# Editing a minibinder against a bacterial zinc-binding protein

Our target was a bacterial zinc-binding protein, or possibly one domain of it.

Target sequence: MNATATKCSCSCNAEAGPPALVYPCSGSADVGEIADRAARRLDAEDKAWMSCLAGIGGRVSGLMANAAAAPVLIAIDGCPHDCAKKTLQLAGFSHVRHVRVTDLGFTKGKTPVTAGTVATVTRQAAALLN

Starting binder sequence: SKRELKKINWIMQELVTRYADQTGGDPVKLFKHLQNVLAEVKRNGPVNVENFLKALEDDEILKKSAEKAGDSEKEFQQARKIFKEYVKAQ

Modelled complex:
Amino acid sequence: MNATATKCSCSCNAEAGPPALVYPCSGSADVGEIADRAARRLDAEDKAWMSCLAGIGGRVSGLMANAAAAPVLIAIDGCPHDCAKKTLQLAGFSHVRHVRVTDLGFTKGKTPVTAGTVATVTRQAAALLN
Amino acid sequence: SKRELKKINWIMQELVTRYADQTGGDPVKLFKHLQNVLAEVKRNGPVNVENFLKALEDDEILKKSAEKAGDSEKEFQQARKIFKEYVKAQ
Repeated sequence: MNATATKCSCSCNAEAGPPALVYPCSGSADVGEIADRAARRLDAEDKAWMSCLAGIGGRVSGLMANAAAAPVLIAIDGCPHDCAKKTLQLAGFSHVRHVRVTDLGFTKGKTPVTAGTVATVTRQAAALLN
Repeated sequence: SKRELKKINWIMQELVTRYADQTGGDPVKLFKHLQNVLAEVKRNGPVNVENFLKALEDDEILKKSAEKAGDSEKEFQQARKIFKEYVKAQ
């Protein structure tokens, strides 16, 4: 439906770029672990590819170029520090779609890391692909 | 397959990092060159790691892809050297 083989306007390599990329904060807290697992679930479900936030922070050229080529960038932050979003924005990526685990009714330090909490965050992040 | 495309994407990331680190060249431009190589692989057969690596050693594909990316002759030769070294190490 988007950049499929049914349309090619001026670039035959339109389908050669990455799909949506997802960057979890992967912070040490429960909500950061939930963010990490949600990103990995999106990747396992092939809805977005998880990429390396640390590579963006370090300005690793291949990861920067990959992010520049992606049609959608999703940040999943555990808490209001917004480390993933801020990392992408500081690297020059202004159009970052964002979900924060604590905005979904979860409390840092009091949220079990379970299949259920991960699934809730995964669904909210997946909604950003529409 | 999508798994093969993800592996190819990992290879492209590493090639761009090596290129920028070793030559100071433009990583966005090299990524565009590699996207053009991948597009040629798609036109010529199945998209998998083996065919992508073969394309990285195919001078006709590399020249065509570099022209689309606007590479100078120097940029082409620098990229070509890195591609050959990468494939040989695999």

All the structures and binding outcomes that follow were predicted by computer, not measured in a laboratory.

## Pro27 to Ala, Ala39 to Asn

Let's begin in the binder's second helix, where Pro27 rested on target Ser61 and Ala39 had no steady partner. Were the binder to take on Ala27 and Asn39, the predicted result would be essentially unchanged binding, so the starting design remained the running best. Ala27 still met Ser61 and Asn39 stayed free, suggesting that this contact did not require proline's ring.

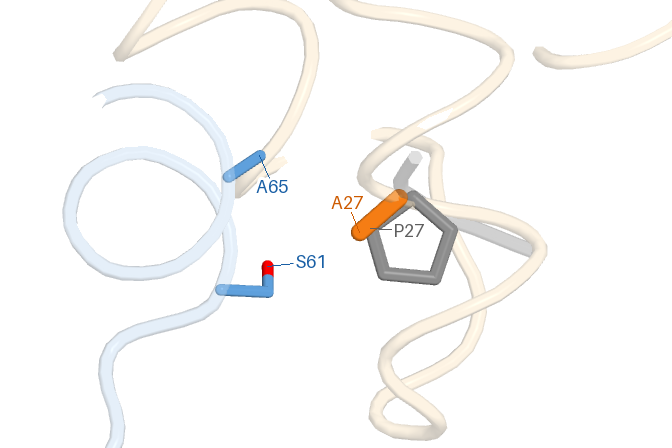
Pro27 to Ala near target Ser61 and Ala65, with the old side chain gray, the new one orange and target residues blue. Each close-up shows one of several predicted models, with close polar atoms joined by dashes; the text counts only contacts that most of the models share.

## Gln13 to Leu, Pro27 to Thr, Asn36 to Ile

In the first helix, Gln13 lay against target Gly62, Leu63 and Asn66, hydrogen-bonding to the last. Pro27 met target Ser61, while Asn36 was unengaged. Predicted binding with these edits worsened. Leu13 lost Leu63 and the hydrogen bond, which a hydrocarbon side chain cannot make, and that may explain the decline. Thr27 and Ile36 only grazed the target, and binder Phe31 lost target Pro18 and Asn66.

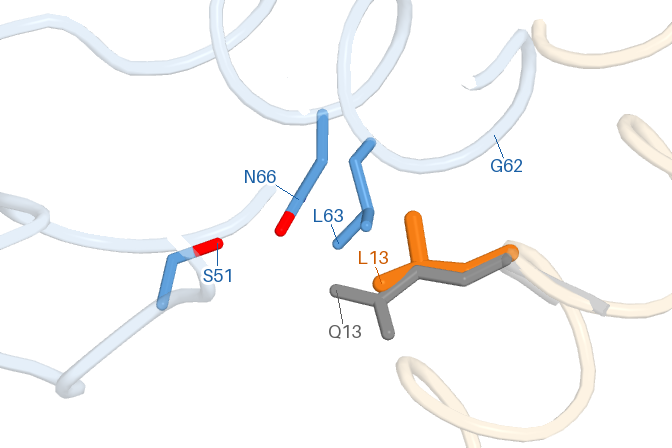
Gln13 to Leu near target Gly62, Leu63 and Asn66.

## Lys6 to Leu, Val16 to Tyr

On the same helix, Lys6 formed a salt bridge with target Asp43 and leaned on target Trp49, while Val16 covered target Gly62. Due to these edits, the modelled interaction was severely undermined. No reliable bound arrangement emerged, so we can only guess at the cause: the missing charge, or a ring too bulky for valine's place.

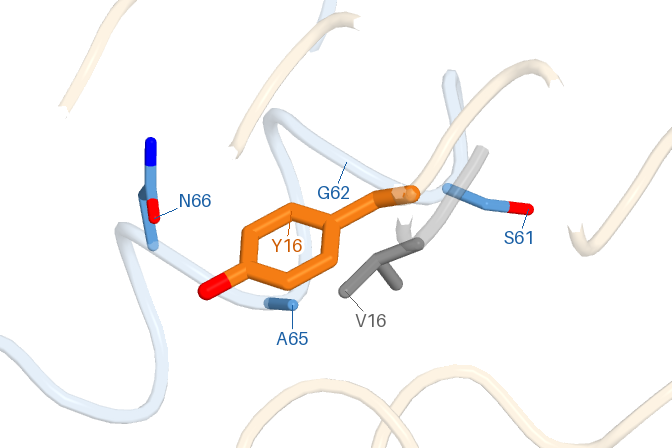
Val16 to Tyr near target Ser61, Gly62, Ala65 and Asn66.

## Gln13 to Glu, Pro27 to Ala

This variant returned to Gln13, hydrogen-bonded to target Asn66, and Pro27, beside target Ser61. In terms of predicted binding, the edits left the binder about on par with the running best, and neither was kept. Ala27 brushed target Ser61 and Ala65. Glu13 preserved glutamine's contacts, probably because it has a similar shape and can also accept a hydrogen bond.

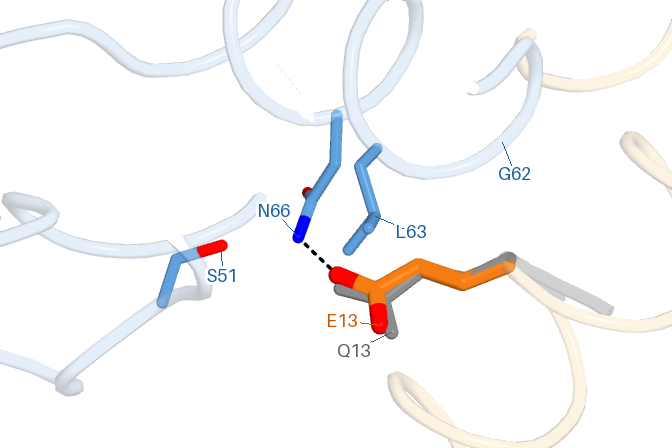
Gln13 to Glu near target Gly62, Leu63 and Asn66.

## Lys6 to His, Asn9 to Ile, Leu38 to Trp

Lys6 and Asn9 shared target Trp49 and made polar links to target Asp43 and Asn66, respectively. Leu38 met Ala16 in a target loop. The edits were predicted to render the binder far less potent than the running best. It could not be placed with confidence, so contacts cannot tell us which edit was responsible.

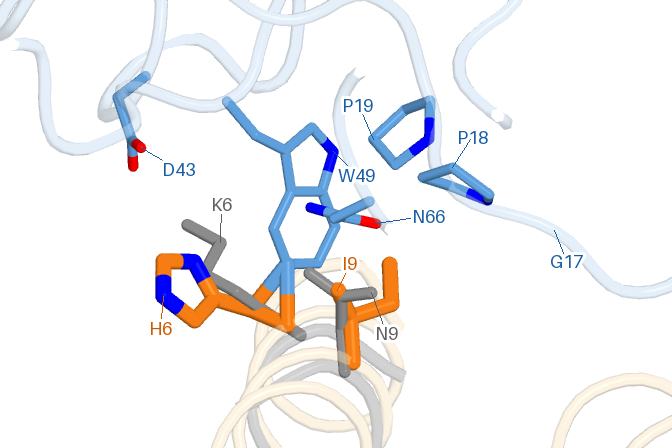
Asn9 to Ile and Lys6 to His near target Asp43, Trp49 and Asn66.

## Val28 to Ala, Leu38 to Asn

In the second helix, Val28 skimmed target Ala65 and Leu38 sat against target Ala16. Had the binder adopted these edits, the expected result would have been little change in binding, and the running best stood. Neither new residue held a contact, which suggests that the old ones contributed little.

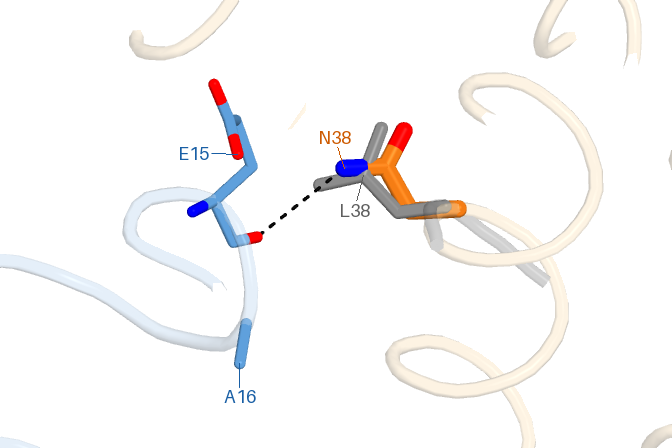
Leu38 to Asn near target Glu15 and Ala16.

## Lys2 to Asn, Lys6 to Tyr, Ala39 to Asp

Now consider the target's acidic residues: Asp46 met binder Lys2, and Asp43 paired with binder Lys6. Binder Ala39 was free. Computed binding with these edits weakened. Asn2 hydrogen-bonded to Asp46, Tyr6 did so to Asp43 while retaining target Trp49, and Asp39 found no partner. Neutral hydrogen bonds may have been a poor substitute for positive charge here.

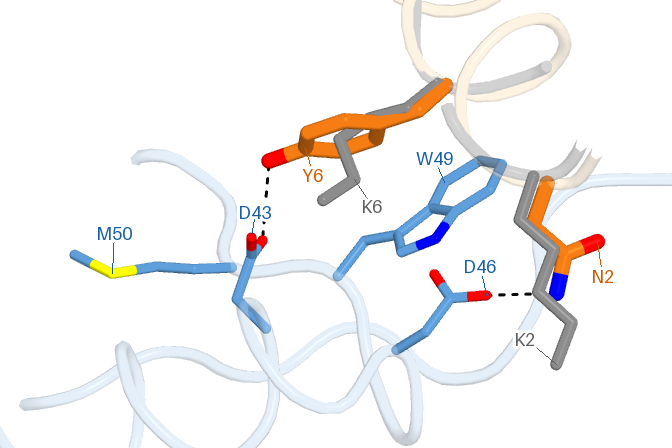
Lys6 to Tyr and Lys2 to Asn near target Asp43, Asp46 and Trp49.

## Phe31 to Ala, Ala39 to Val

Phe31 spread its ring from the second helix across target Pro18, Ala65, Asn66 and Ala69, whereas Ala39 made no lasting contact. With these edits, the predicted interaction was undermined. Ala31 scarcely reached Ala65, and Val39 only brushed target Ala14 and Glu15. The likely cost was the hydrophobic surface that the ring had buried.

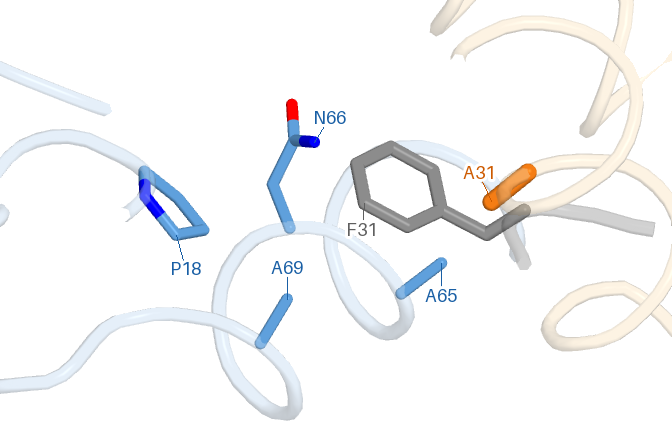
Phe31 to Ala near target Pro18, Ala65, Asn66 and Ala69.

## Asn9 to Tyr, Gln13 to Glu

Both of these first-helix residues hydrogen-bonded to target Asn66, and Asn9 also touched target Trp49. In terms of modelled binding, the edits made the binder superior to the running best, and both were carried forward.

Tyr9 gave up the Asn66 bond but kept Trp49 and reached a target loop, lying against Gly17 and Pro18 and hydrogen-bonding to the Ala16 backbone. Glu13 retained glutamine's contacts, while binder Phe31 lost Pro18. Aromatic rings pack well against proline, and Glu13 had appeared in a neutral variant, so tyrosine seems the likelier contributor, although it was not tested alone.

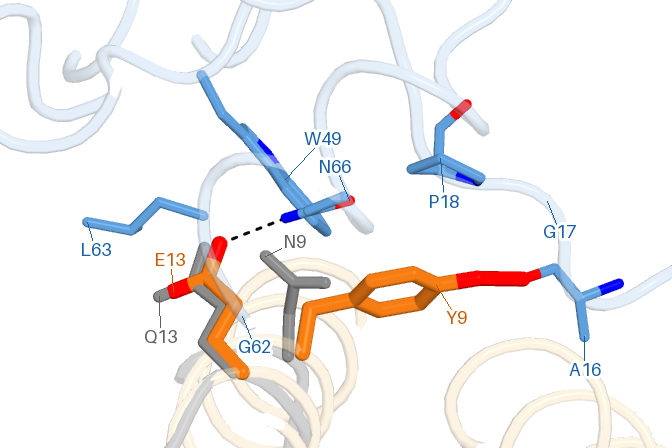
Gln13 to Glu and Asn9 to Tyr near target Ala16, Gly17, Pro18, Trp49 and Asn66.

## Leu5 to Met, Phe31 to Thr

In the new running best, Leu5 touched target Trp49, and Phe31 covered target Ala65, Asn66 and Ala69. These edits were expected to leave the binder much less potent. Met5 kept Trp49, but Thr31 hardly reached Ala65, the binder shifted, and its Lys42 lost target Glu15. Threonine was probably too small to replace the ring.

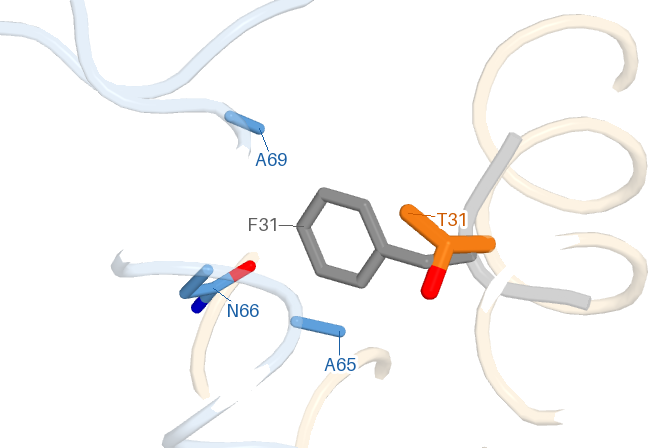
Phe31 to Thr near target Ala65, Asn66 and Ala69.

## Arg3 to Gln, Tyr9 to Phe

Arg3 had no steady partner, while Tyr9 hydrogen-bonded to the backbone of target Ala16. When the binder took on these edits, the result was an improvement in predicted binding, giving us a new running best. Phe9 kept target Gly17, Pro18 and Trp49 without that bond, so the ring apparently mattered more than the hydroxyl. Gln3 stayed free, and binder Lys42 loosened from target Glu15. The contacts do not explain the gain itself.

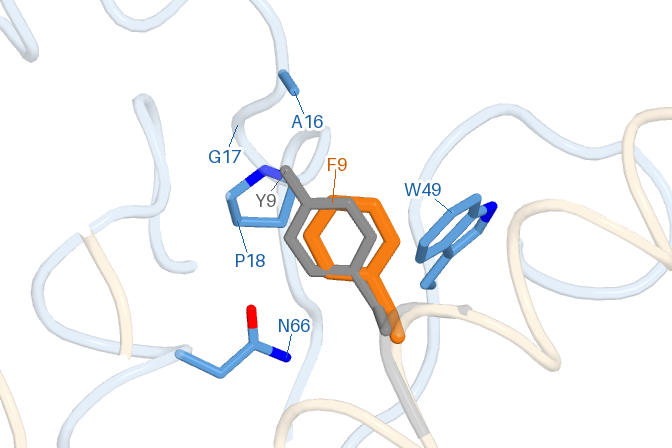
Tyr9 to Phe near target Ala16, Gly17, Pro18 and Trp49.

## Lys6 to Leu, Phe9 to Tyr, Leu38 to Pro

Lys6 paired with target Asp43, Phe9 lay against target Gly17, Pro18 and Trp49, and Leu38 met target Ala16. Predicted binding with these edits worsened sharply. Tyr9 regained its hydrogen bond, but Leu6 lacked the salt bridge, and neither Pro38 nor binder Gln35 held Ala16. Both the missing charge and proline's tendency to disrupt helices could have contributed.

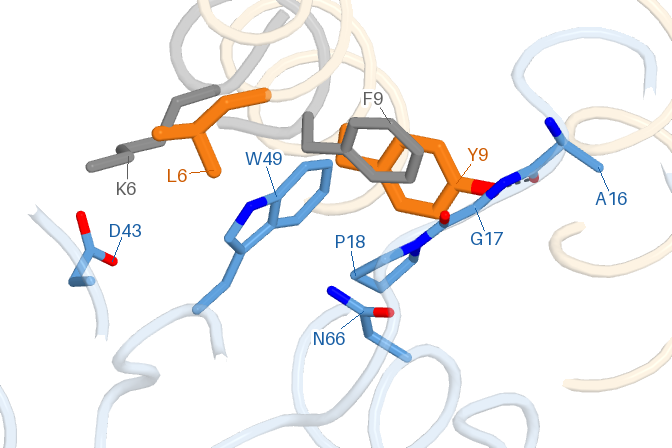
Phe9 to Tyr and Lys6 to Leu near target Ala16, Pro18, Asp43 and Trp49.

## Phe9 to Ser, Arg43 to Glu

Phe9 spanned target Gly17, Pro18 and Trp49, while binder Arg43 lightly touched target Glu15. Due to these edits, the computed interaction was greatly weakened. Ser9 retained only Trp49, and Glu43 had no steady contact. Serine was presumably too short to reach the loop, and the new negative charge may also have repelled Glu15.

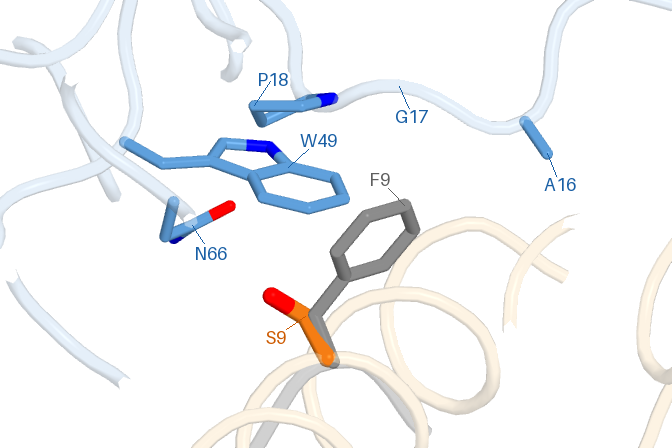
Phe9 to Ser near target Gly17, Pro18 and Trp49.

## Val28 to Leu, Phe31 to Arg, Lys42 to Met

Back on the second helix, Val28 grazed target Ala65, Phe31 covered target Ala65, Asn66 and Ala69, and Lys42 skimmed target Glu15 and Ala16. In terms of predicted binding, this variant was far inferior to the running best.

Leu28 and Arg31 both met Ala65, and Arg31 kept Ala69 and even hydrogen-bonded to Asn66. But the binder shifted, its Glu13 lost packing against Asn66, and Met42 merely brushed target Ala5. A flexible, charged side chain probably suited the alanine patch poorly.

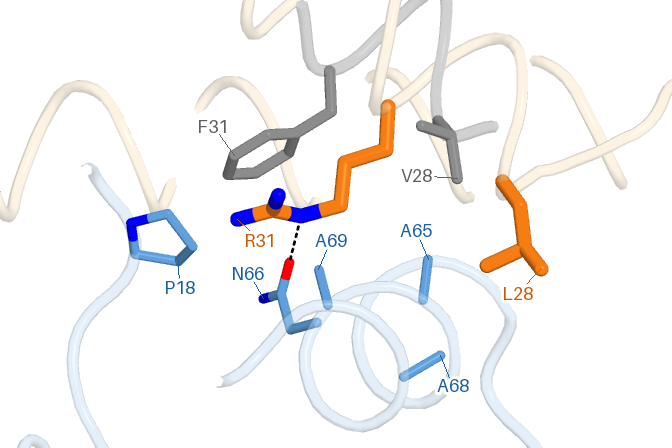
Phe31 to Arg and Val28 to Leu near target Ala65, Asn66 and Ala69.

## Val28 to Ile, Phe31 to Trp, Lys42 to Met

The same positions changed again, starting from Phe31 on the target's alanine patch and the glancing contacts of Val28 and Lys42. These edits were predicted to render the binder more potent, and all three entered the running best.

Ile28 settled against target Ala65, Trp31 covered target Ala65, Asn66 and Ala69, and Met42 rested on target Ala16. Alanines leave room for a broad ring, so the gain may reflect more buried hydrophobic surface, though we cannot credit any single edit.

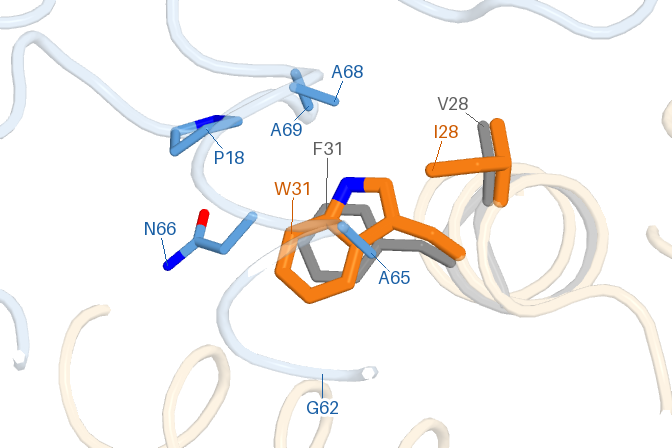
Phe31 to Trp and Val28 to Ile near target Ala65, Asn66 and Ala69.

## Phe9 to Tyr, Glu13 to Gln, Leu38 to Met

Phe9 touched target Gly17, Pro18 and Trp49, Glu13 hydrogen-bonded to target Asn66, and Leu38 met target Ala16. Had the binder adopted these edits, the predicted result would have been weaker binding. Tyr9 bonded to the Gly17 backbone, but Gln13 lacked the Asn66 bond. The binder shifted, and its Gln35, Met38 and Met42 all came off Ala16. Since each edited position had tolerated change before, the combined rearrangement may have been the problem.

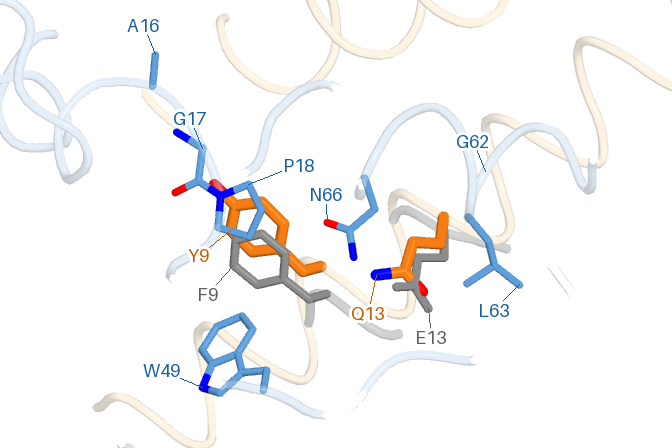
Phe9 to Tyr and Glu13 to Gln near target Gly17, Pro18, Trp49 and Asn66.

## Lys2 to Arg, Ile82 to Val

Lys2 by now formed a salt bridge with target Asp46, while Ile82, in the fifth helix, had no steady target contact. Modelled binding with these edits held about level, and neither was kept. Arg2 preserved the bridge and Val82 remained unengaged, suggesting that either positive side chain could serve Asp46.

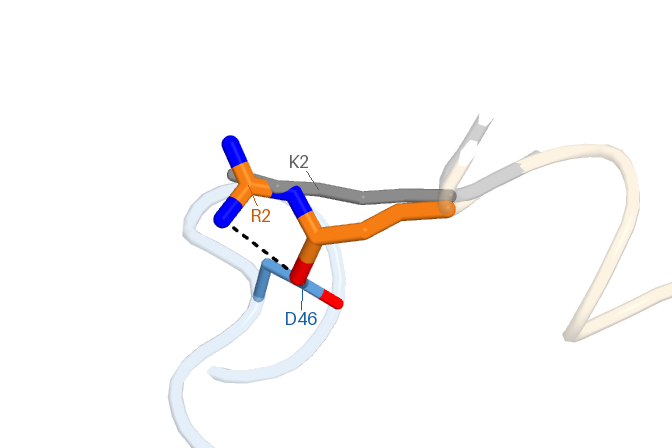
Lys2 to Arg near target Asp46.

## Trp31 to Leu, Lys32 to Phe

Trp31 lay across target Ala65, Asn66 and Ala69, and Lys32 just reached target Ser11. Due to these edits, the predicted interaction was badly undermined. Leu31 kept only Ala65, and Phe32 found no partner. Binder Met42 gained target Glu15, but binder Glu13 and Val16 lost packing against target Asn66 and Ser61, respectively. Position 31 apparently needed breadth as well as hydrophobicity.

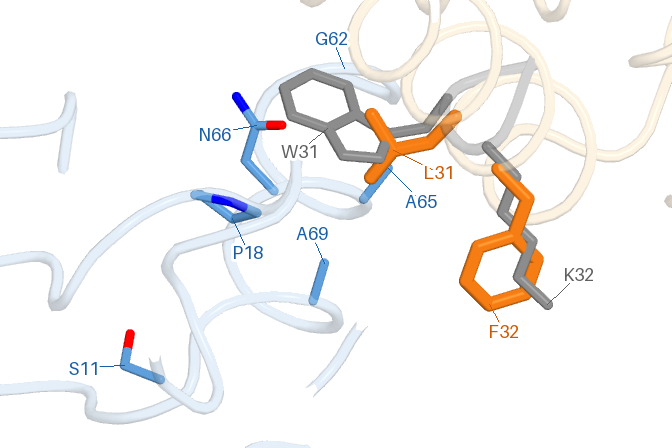
Trp31 to Leu and Lys32 to Phe near target Ser11, Ala65, Asn66 and Ala69.

## What this target wants from a binder

The overall best carried Arg3 to Gln, Asn9 to Phe, Gln13 to Glu, Val28 to Ile, Phe31 to Trp and Lys42 to Met. It was predicted to bind far better than the start, with a confidently modelled interface.

Final binder sequence: SKQELKKIFWIMEELVTRYADQTGGDPIKLWKHLQNVLAEVMRNGPVNVENFLKALEDDEILKKSAEKAGDSEKEFQQARKIFKEYVKAQ

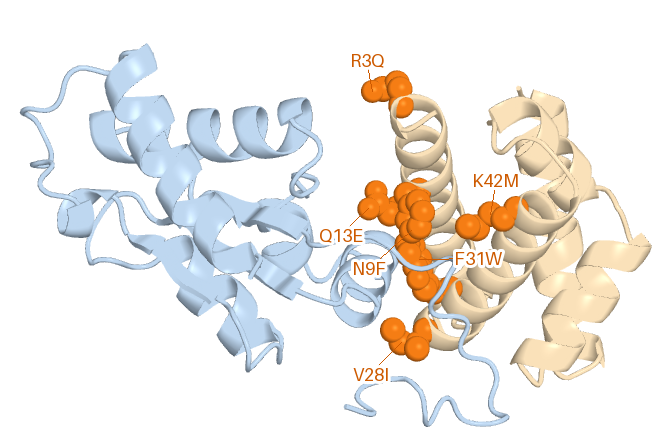
The final complex, with the target pale blue, the binder pale orange and side chains that differ from the start as orange spheres.

So what should we take away? Edits always came in groups, but the predictions favored two aromatic anchors: phenylalanine at binder position 9, against target Gly17, Pro18 and Trp49, and tryptophan at 31, across target Ala65, Asn66 and Ala69. They also favored positive charges at binder positions 2 and 6, facing target Asp46 and Asp43, and a hydrogen-bonding residue such as glutamate at 13, facing target Asn66.

Around these, the best design placed hydrophobic Leu5, Val16 and Ile28 on target Trp49, Gly62 and Ala65, respectively, and Leu38 and Met42 on target Ala16. The predictions argued against removing the binder's Lys6, giving up the ring at 9, putting a small, aliphatic or charged residue at 31, or introducing proline at helical position 38.